# Swapping side chains on a minibinder for a copper-binding protein

The target is a copper-binding protein from Pseudomonadota.

Target sequence: MKKILWLGLIGFLSMGLTGASVAQEPPVSATGVVQQVKPEQQKVKIDHDPIPALGWPAMSMYFRVKDKTVLEGVSPGDKVRFEMKKDAKGLAITRIEKAAK

Starting minibinder: DEFRDFKNLFRQIIRAMAFYMQERLRRLRERAERGDPEARKEYRQLEFMFDFMRSQFNDDPDEDDLEQFFQFFGMFNYRFERLLKLIEAQ

Predicted structure:
Amino acid sequence: MKKILWLGLIGFLSMGLTGASVAQEPPVSATGVVQQVKPEQQKVKIDHDPIPALGWPAMSMYFRVKDKTVLEGVSPGDKVRFEMKKDAKGLAITRIEKAAK
Amino acid sequence: DEFRDFKNLFRQIIRAMAFYMQERLRRLRERAERGDPEARKEYRQLEFMFDFMRSQFNDDPDEDDLEQFFQFFGMFNYRFERLLKLIEAQ
Repeated sequence: MKKILWLGLIGFLSMGLTGASVAQEPPVSATGVVQQVKPEQQKVKIDHDPIPALGWPAMSMYFRVKDKTVLEGVSPGDKVRFEMKKDAKGLAITRIEKAAK
Repeated sequence: DEFRDFKNLFRQIIRAMAFYMQERLRRLRERAERGDPEARKEYRQLEFMFDFMRSQFNDDPDEDDLEQFFQFFGMFNYRFERLLKLIEAQ
């Protein structure tokens, strides 16, 4: 029963913008060119193309990844398509695929 | 030493700014969700921007993370004003 109180407290503290709906939101897809991969810090720098769904211009940004396995096979210079989702820590890349062609 | 103390203070300021931005946006959630589709879209876009910025503080942020935060802080405020205008137009 004390675990329910702790879960309630954690839920309250993370009640910000994402409430209970984090898992239900569709992912946001984007494309770009990988610039730097930092697996131990679970982040990747991508020169991404504009992301109209977010209203973001082309930028060079570090993105947090969900876990290191997302970065397997990903190298600087790769042209990629990637997906982002909300989780308890914020926004994270959940999948990276090398682009055909 | 003085450089490390300054960096720690700066990080605390950034965290406070992030909490302020979160609170500002949270106060508009109900109005944005009741708004027209453009207001809901703009609110969702601001949520992603905030979640992107917030992810910079789940790990010990470095200089690149702090620089990115300031870029997004400017963009966030610009987009926040757009949301206010959309809500007021309802």

All structures and binding outcomes described here come from a predictive model, not from measurements.

## Phe52 to Leu, Ser55 to Ala, Arg79 to Leu

Each candidate is compared with the parent, the best design so far, initially the starting sequence. Swapped residues always belong to the binder. Here Phe52 rests against the target's Trp56, Met61, Phe63 and Leu91, Ser55 grazes its Arg64, Lys89 and Leu91, and Arg79 hydrogen-bonds to its Leu54 backbone.

The candidate is expected to be a much weaker binder, with no reliable placement on the target. Leucine may underfill the hydrophobic site around Phe52, and it cannot make arginine's hydrogen bond, but the effects are inseparable.

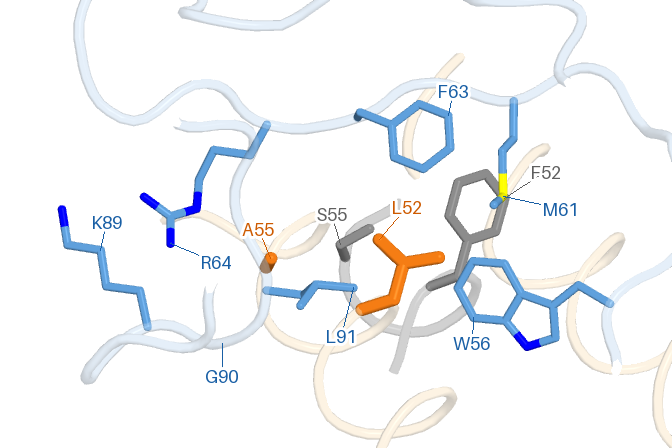
Phe52 to Leu and Ser55 to Ala near the target's Trp56, Met61, Phe63 and Leu91, with old side chains gray, new ones orange and target residues blue. Here and below, any dashes link polar atoms that lie close in one sampled model; only those that persist from model to model count as bonds in the text.

## Arg44 to Asn, Glu47 to Thr

Arg44 has no stable partner, while Glu47 lies near a like charge, the target's Glu25.

A weaker binder is expected. Thr47 hydrogen-bonds to the target's Glu25 and Lys86, and Asn44 brushes Glu25. However, the binder shifts, losing contacts with the target's Ala53 backbone and between its own Met49 and the target's Trp56. These losses may outweigh the relief of repulsion.

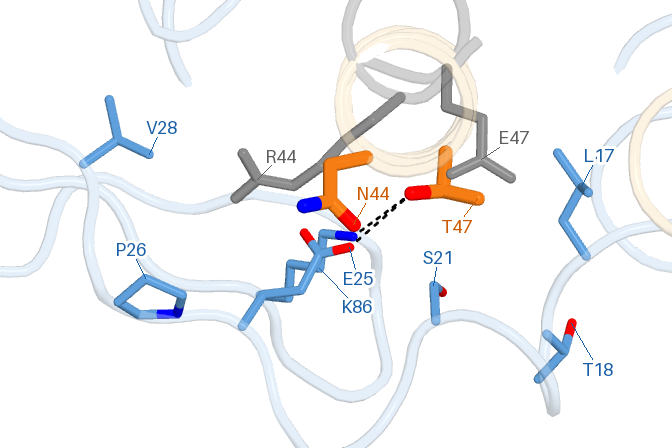
Glu47 to Thr and Arg44 to Asn beside the target's Glu25 and Lys86.

## Asp64 to Ala, Gln68 to Asp

Asp64 skims the target's Tyr62. Gln68 lies against the target's Met61 and Tyr62 and hydrogen-bonds to the Tyr62 backbone.

This candidate is expected to bind far more weakly, and its position is uncertain. Aspartate is shorter than glutamine and has no side-chain hydrogen-bond donor, so it may fail to engage that backbone.

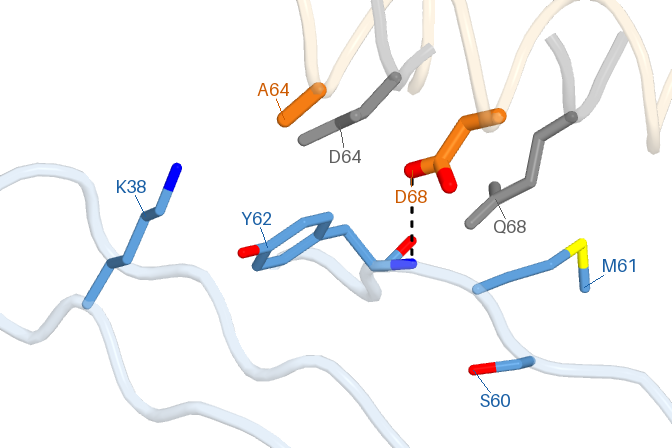
Gln68 to Asp and Asp64 to Ala near the target's Met61 and Tyr62.

## Asp64 to Ser, Gln68 to Met, Gln71 to Trp

Asp64 and Gln68 both meet the target's Tyr62, whereas Gln71 makes no lasting contact.

The model expects a much weaker binder and finds no convincing arrangement. Methionine approximates glutamine's size without its amide, suggesting that packing alone is insufficient at 68, although the other swaps could also be responsible.

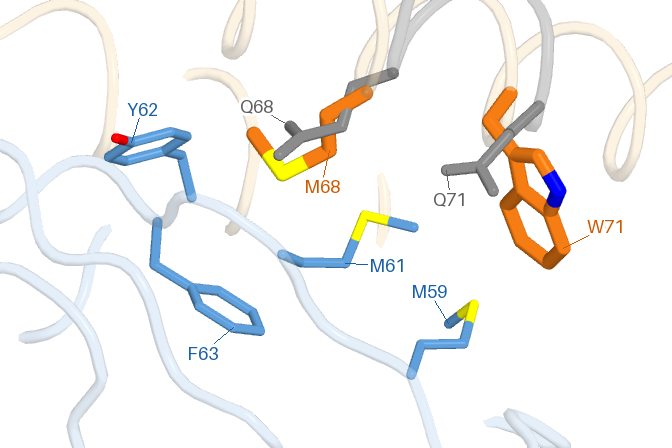
Gln68 to Met and Gln71 to Trp, overlaid on the parent's pose, near the target's Met59, Met61 and Tyr62.

## Ser55 to Gly, Asn58 to Ser

Ser55, in the second helix, only lightly touches the target. Asn58, in the following loop, has no regular partner.

The pair is expected to give a weaker binder, with no dependable docking position. Contacts explain little here, though glycine's flexibility may loosen the helix.

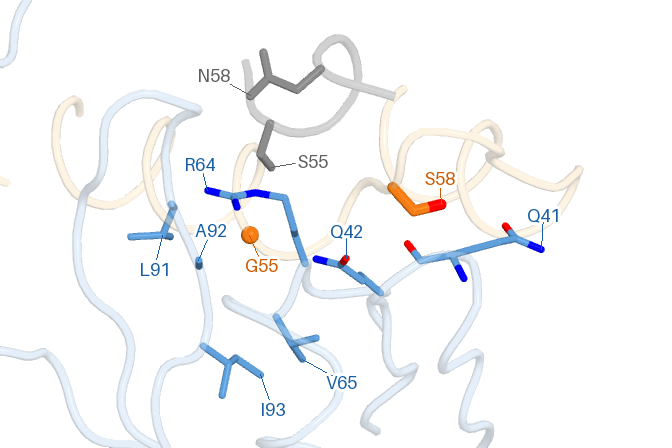
Ser55 to Gly and Asn58 to Ser, overlaid on the parent's pose, near the target's Arg64 and Leu91.

## Leu25 to Met, Arg44 to Lys, Met75 to Glu

Leu25 touches the target's Leu17 and Met75 its Met59, while Arg44 is unpaired.

Predicted binding is essentially unchanged, and the parent stays. The binder repositions, Met25 and Glu75 hold no steady contacts, and Lys44 forms a salt bridge with the target's Glu25. Either the bridge offsets the lost packing or that packing matters little.

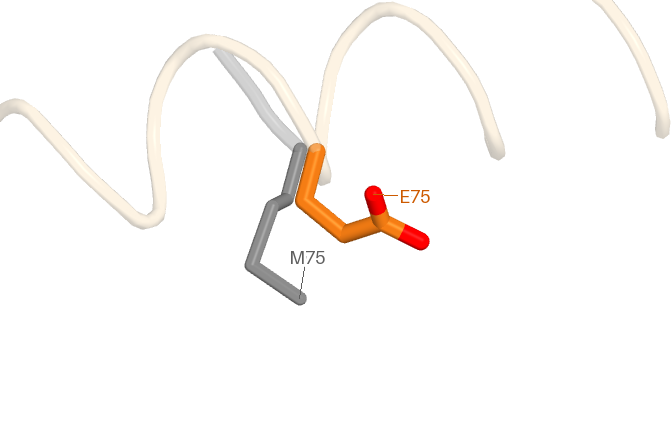
Met75 to Glu, with the parent overlaid on the new pose and no target residue near enough to draw.

## Phe72 to Leu

Phe72, on the third helix, sits against the target's Trp56, Met59 and Met61.

The candidate is expected to be a stronger binder and becomes the parent. Leu72 keeps only the Met61 contact, but the binder settles differently. Its Ser55 gains a backbone-to-backbone hydrogen bond with the target's Lys89, its Asp64 bonds to the target's Tyr62, and its Gln45 switches from the target's Ala53 backbone to that of Pro52. Some packing is lost elsewhere, yet the smaller hydrophobic side chain seems to allow a better overall fit.

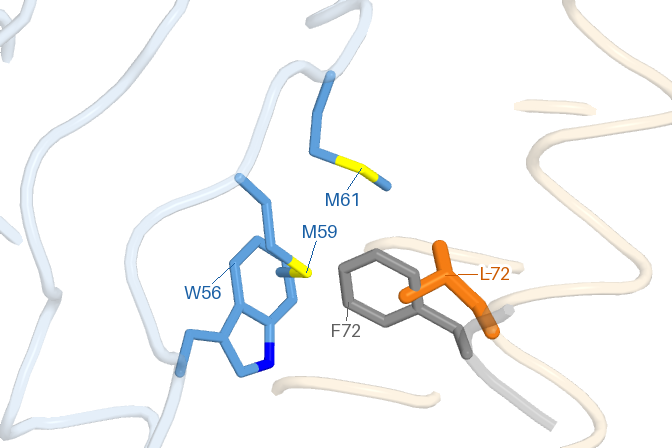
Phe72 to Leu against the target's Trp56, Met59 and Met61.

## Arg26 to Tyr, Arg54 to Ala, Met75 to Tyr

Arg26 has no consistent contact, Arg54 hydrogen-bonds to the target's Ala88 backbone, and Met75 leans on the target's Met59.

A far weaker binder is expected, without a well-defined complex. Alanine cannot supply the bond to Ala88, which is one plausible cause, but the added tyrosines may contribute.

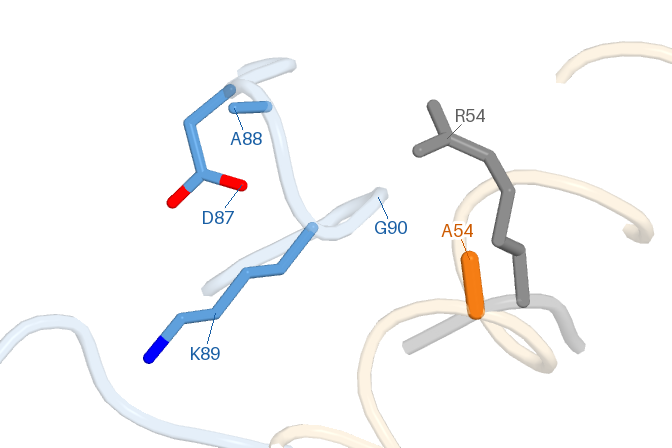
Arg54 to Ala, overlaid on the parent's pose, beside the target's Asp87 to Gly90.

## Arg54 to Asn

This swap tests Arg54, with its hydrogen bond to the target's Ala88 backbone, on its own.

The result is expected to be a much weaker binder. Asn54 finds no lasting partner, and the binder moves, breaking the bonds from its Ser55 and Arg79 to the target's Lys89 and Leu54. Arginine's reach is probably what secures this target loop, since asparagine is also polar but much shorter.

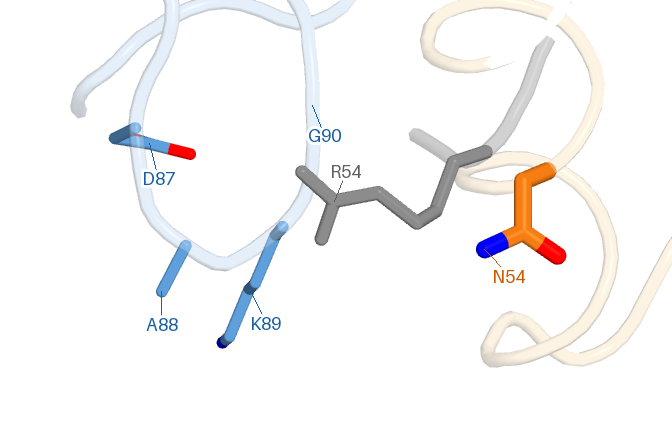
Arg54 to Asn beside the target's Ala88 and Lys89.

## Gln56 to Trp, Gln68 to Met, Leu72 to Asn

Gln56 grazes the target's Tyr62, Gln68 bonds to that residue's backbone, and Leu72 touches the target's Met61.

Binding is expected to be far weaker, and no clear pose emerges. The candidate adds bulk at 56, removes the amide at 68 and puts a polar group beside hydrophobic surface at 72. Any of these could hurt.

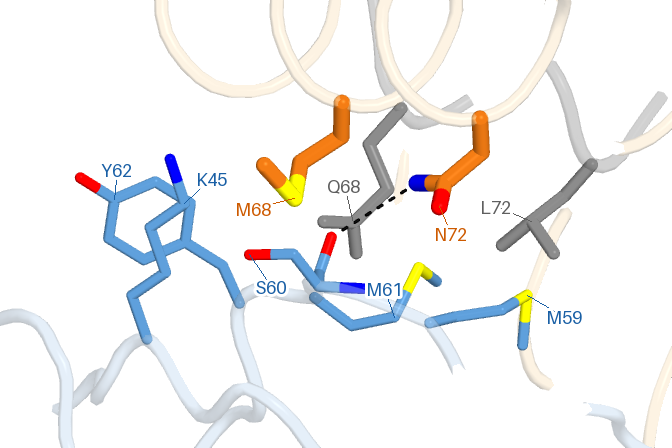
Gln68 to Met and Leu72 to Asn near the target's Met59, Met61 and Tyr62.

## Asp51 to Glu, Ser55 to Gly, Asn58 to Ala

Asp51 forms a salt bridge with the target's Lys86, touches its Gly90 and Leu91, and pairs backbones with Leu91. Ser55 touches the target's Arg64 and pairs backbones with its Lys89. Asn58 is free.

Together these are expected to make a much weaker binder. Both backbone pairings survive, Gly55 bonds to Arg64 and Ala58 touches Lys89. But Glu51 lacks the salt bridge, and the shifted binder loses Arg79's bonds to the target's Leu54 and Gly55. Glycine at binder position 55 is again a suspect, though unproven.

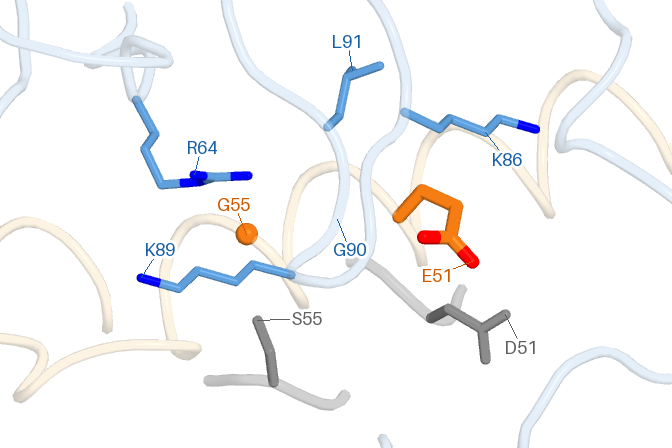
Asp51 to Glu and Ser55 to Gly near the target's Arg64, Lys86 and Leu91, with the parent overlaid on the new pose.

## Asp51 to Arg

This swap reverses the charge of Asp51, the salt-bridge partner of the target's Lys86.

The model expects a far weaker binder. Arg51 bonds to the target's Asp87 and Gly90 backbones but sits near the positive Lys86 and loses the pairing with Leu91. The binder's Gln45 and Arg79 also lose their hydrogen bonds. Repulsion and added bulk probably displace the helix.

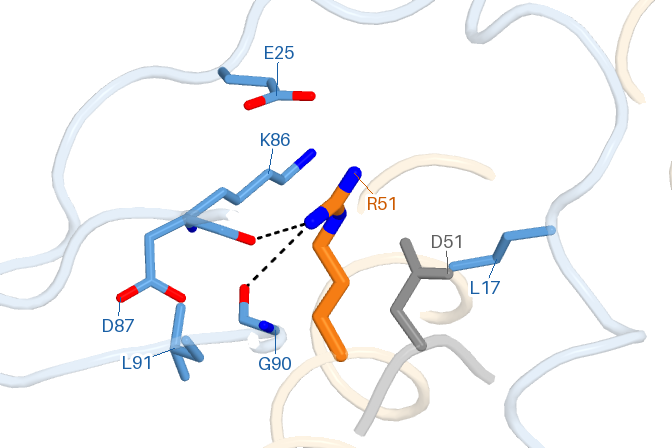
Asp51 to Arg beside the target's Lys86, Asp87 and Gly90, with the parent overlaid on the new pose.

## Gln45 to Ala, Asp64 to Gln

Gln45 bonds to the target's Pro52 backbone and touches its Leu54. Asp64 rests on and hydrogen-bonds to the target's Tyr62.

This candidate is expected to be a much weaker binder. Ala45 retains the packing but loses the bond, while Gln64 keeps Tyr62 and adds a hydrogen bond to the target's Lys38. The pose changes, perhaps because the anchor at 45 is gone or because 64 is now neutral in a lysine-rich region.

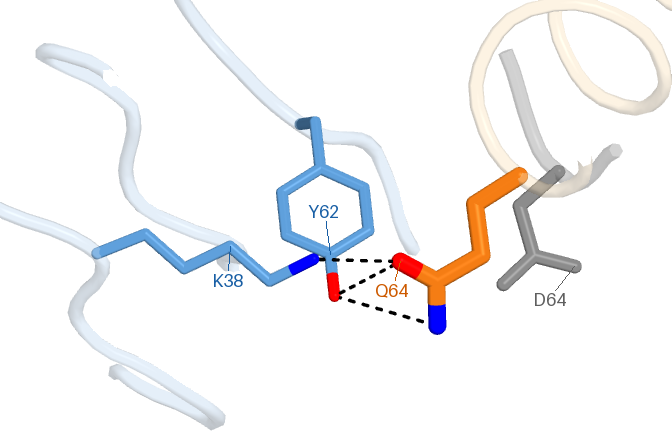
Asp64 to Gln near the target's Lys38 and Tyr62, with the parent overlaid on the new pose.

## Phe52 to His, Gln68 to His

Phe52 occupies the target's hydrophobic patch around Trp56 and Phe63, and Gln68 holds the target's Tyr62 backbone.

Much weaker binding is expected, and the model cannot place the binder with confidence. Histidine is aromatic but may be too polar for the patch, and its ring may not reproduce glutamine's bonding geometry.

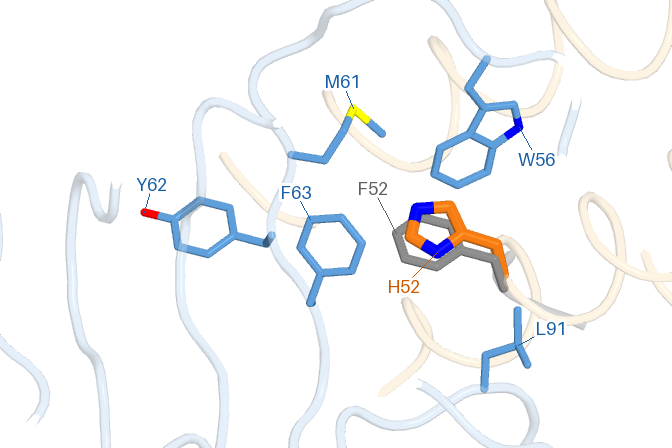
Phe52 to His, overlaid on the parent's pose, among the target's Trp56, Met61, Phe63 and Leu91.

## Ser55 to Gly, Asn58 to Ala, Asp62 to Ser

Ser55 contacts the target's Arg64 and Lys89, Asn58 is unpaired, and the loop residue Asp62 forms salt bridges with the target's Lys38 and Lys43.

The candidate is expected to be a weaker binder. Gly55 and Ala58 contact Arg64 and Lys89 as they did earlier, but Ser62 gives up the bridges. The binder shifts, gaining packing near the target's N-terminus while its Asp64 and Arg79 lose hydrogen bonds. The lost charge, the glycine or both could account for the decline.

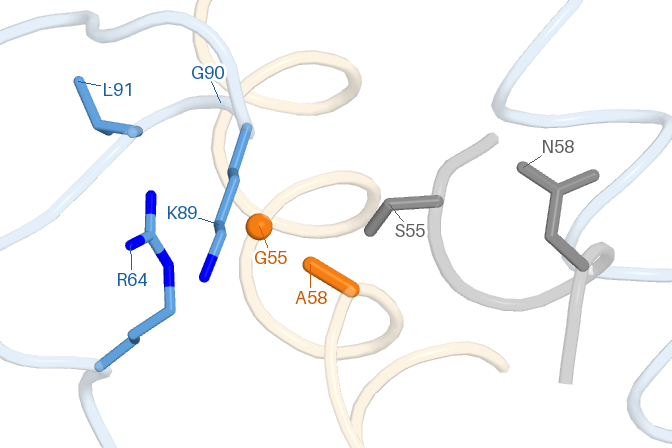
Ser55 to Gly and Asn58 to Ala near the target's Arg64 and Lys89, with the parent overlaid on the new pose.

## Phe48 to Leu, Asp64 to Glu, Asp65 to Glu

Phe48 sits against the target's Val28, Leu54 and Leu91. Asp64 bonds to the target's Tyr62, and Asp65 forms a salt bridge with its Lys43.

A stronger binder is expected, so all three swaps carry forward. Leu48 touches the target's Leu54 and Lys86. Glu64 keeps Tyr62 and adds a salt bridge to the target's Lys45, while Glu65 preserves the Lys43 bridge, though the binder's Asp62 loses its own. Leu72 also reaches the target's Trp56. Glutamate's extra length plausibly suits these lysines, but no swap can take sole credit.

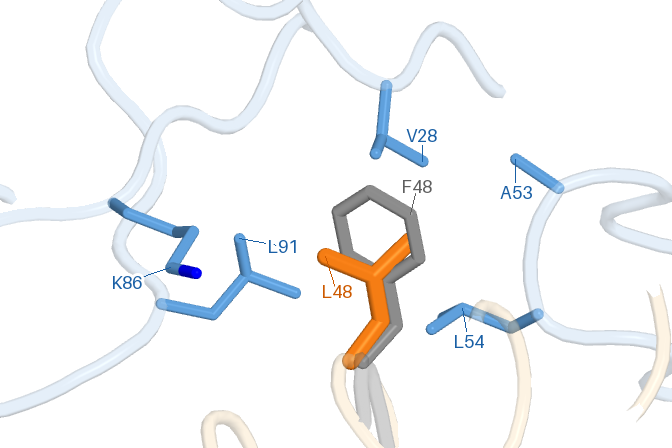
Phe48 to Leu among the target's Val28, Leu54, Lys86 and Leu91.

## Gln56 to Asn, Leu72 to Phe

Gln56 now makes a backbone hydrogen bond with the target's Lys43, and Leu72 touches the target's Trp56 and Met61.

The pair is expected to yield a far weaker binder. Asn56 makes only glancing contacts. Phe72 regains the target's Met59, but the binder moves and its Arg54 releases the target's Ala88. This agrees with the earlier preference for leucine at 72, though Asn56 may share responsibility.

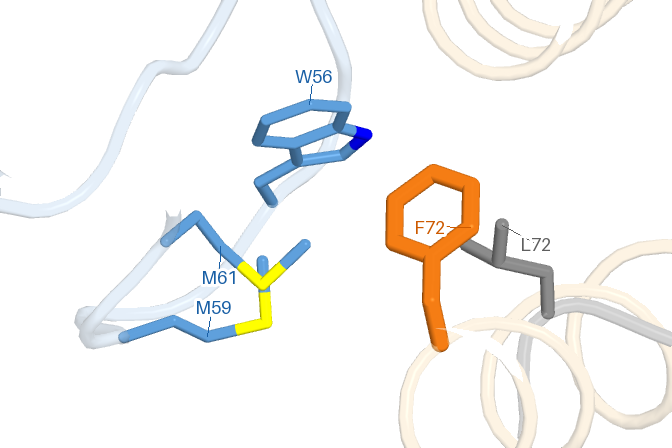
Leu72 to Phe against the target's Trp56, Met59 and Met61, with the parent overlaid on the new pose.

## Ala39 to Ile, Asp51 to Glu

Ala39 has no steady contact with the target. Asp51 forms a salt bridge with the target's Lys86, touches its Gly90 and pairs backbones with its Leu91.

This candidate is expected to be a stronger binder, and both swaps are kept. Ile39 remains out of contact, and Glu51 retains the Lys86 packing and Leu91 pairing without the salt bridge. Elsewhere, the binder's Arg44 gains a bridge to the target's Glu25, and its Arg54 leans on the target's Lys89. The swapped residues' own contacts do not explain the gain. Glu51 also appeared in a rejected candidate, so its effect may depend on the accompanying swaps.

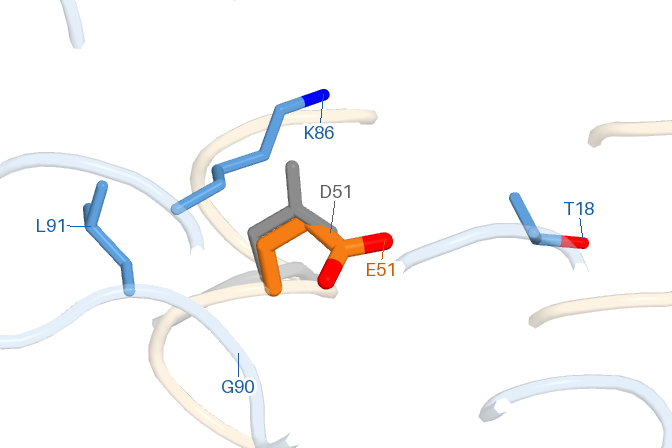
Asp51 to Glu near the target's Lys86, Gly90 and Leu91, with the parent overlaid on the new pose.

## The resulting design

The last candidate is the best overall. It carries Ile39, Leu48, Glu51, Glu64, Glu65 and Leu72, has a confidently modelled interface, and is expected to be a much stronger binder than the starting design.

Final sequence: DEFRDFKNLFRQIIRAMAFYMQERLRRLRERAERGDPEIRKEYRQLELMFEFMRSQFNDDPDEEELEQFFQLFGMFNYRFERLLKLIEAQ

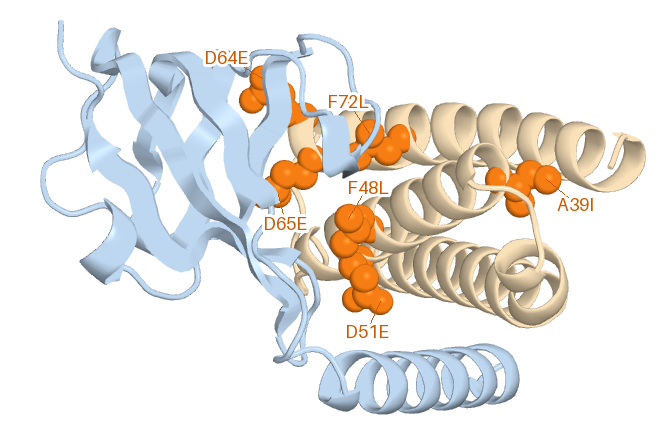
The whole final complex, with the target pale blue, the binder pale orange and side chains that differ from the start as orange spheres.

## What this target wants from a binder

The predictions favor a hydrophobic center on the binder's second and third helices. Phe52 covers the target's Trp56, Phe63 and Leu91, flanked by Leu48, Met49 and Leu72. Leucine outperforms phenylalanine at 72, so more bulk is not automatically better.

Around that center, they favor polar side chains that reach the target's backbone: Gln45 to Pro52, Arg54 to Ala88, Gln68 to Tyr62 and Arg79 to Leu54. The evidence is cleanest for Arg54, which was changed alone. Acidic residues at binder positions 62, 64 and 65 complement the target's Lys38, Lys45 and Lys43. Position 51 accommodates aspartate or glutamate beside the target's Lys86, with its backbone paired to Leu91.

The predictions argue against arginine at 51 and a short side chain at 54. Every candidate that replaces Phe52, Ser55 or Gln68 also fares worse, although those swaps always come with others.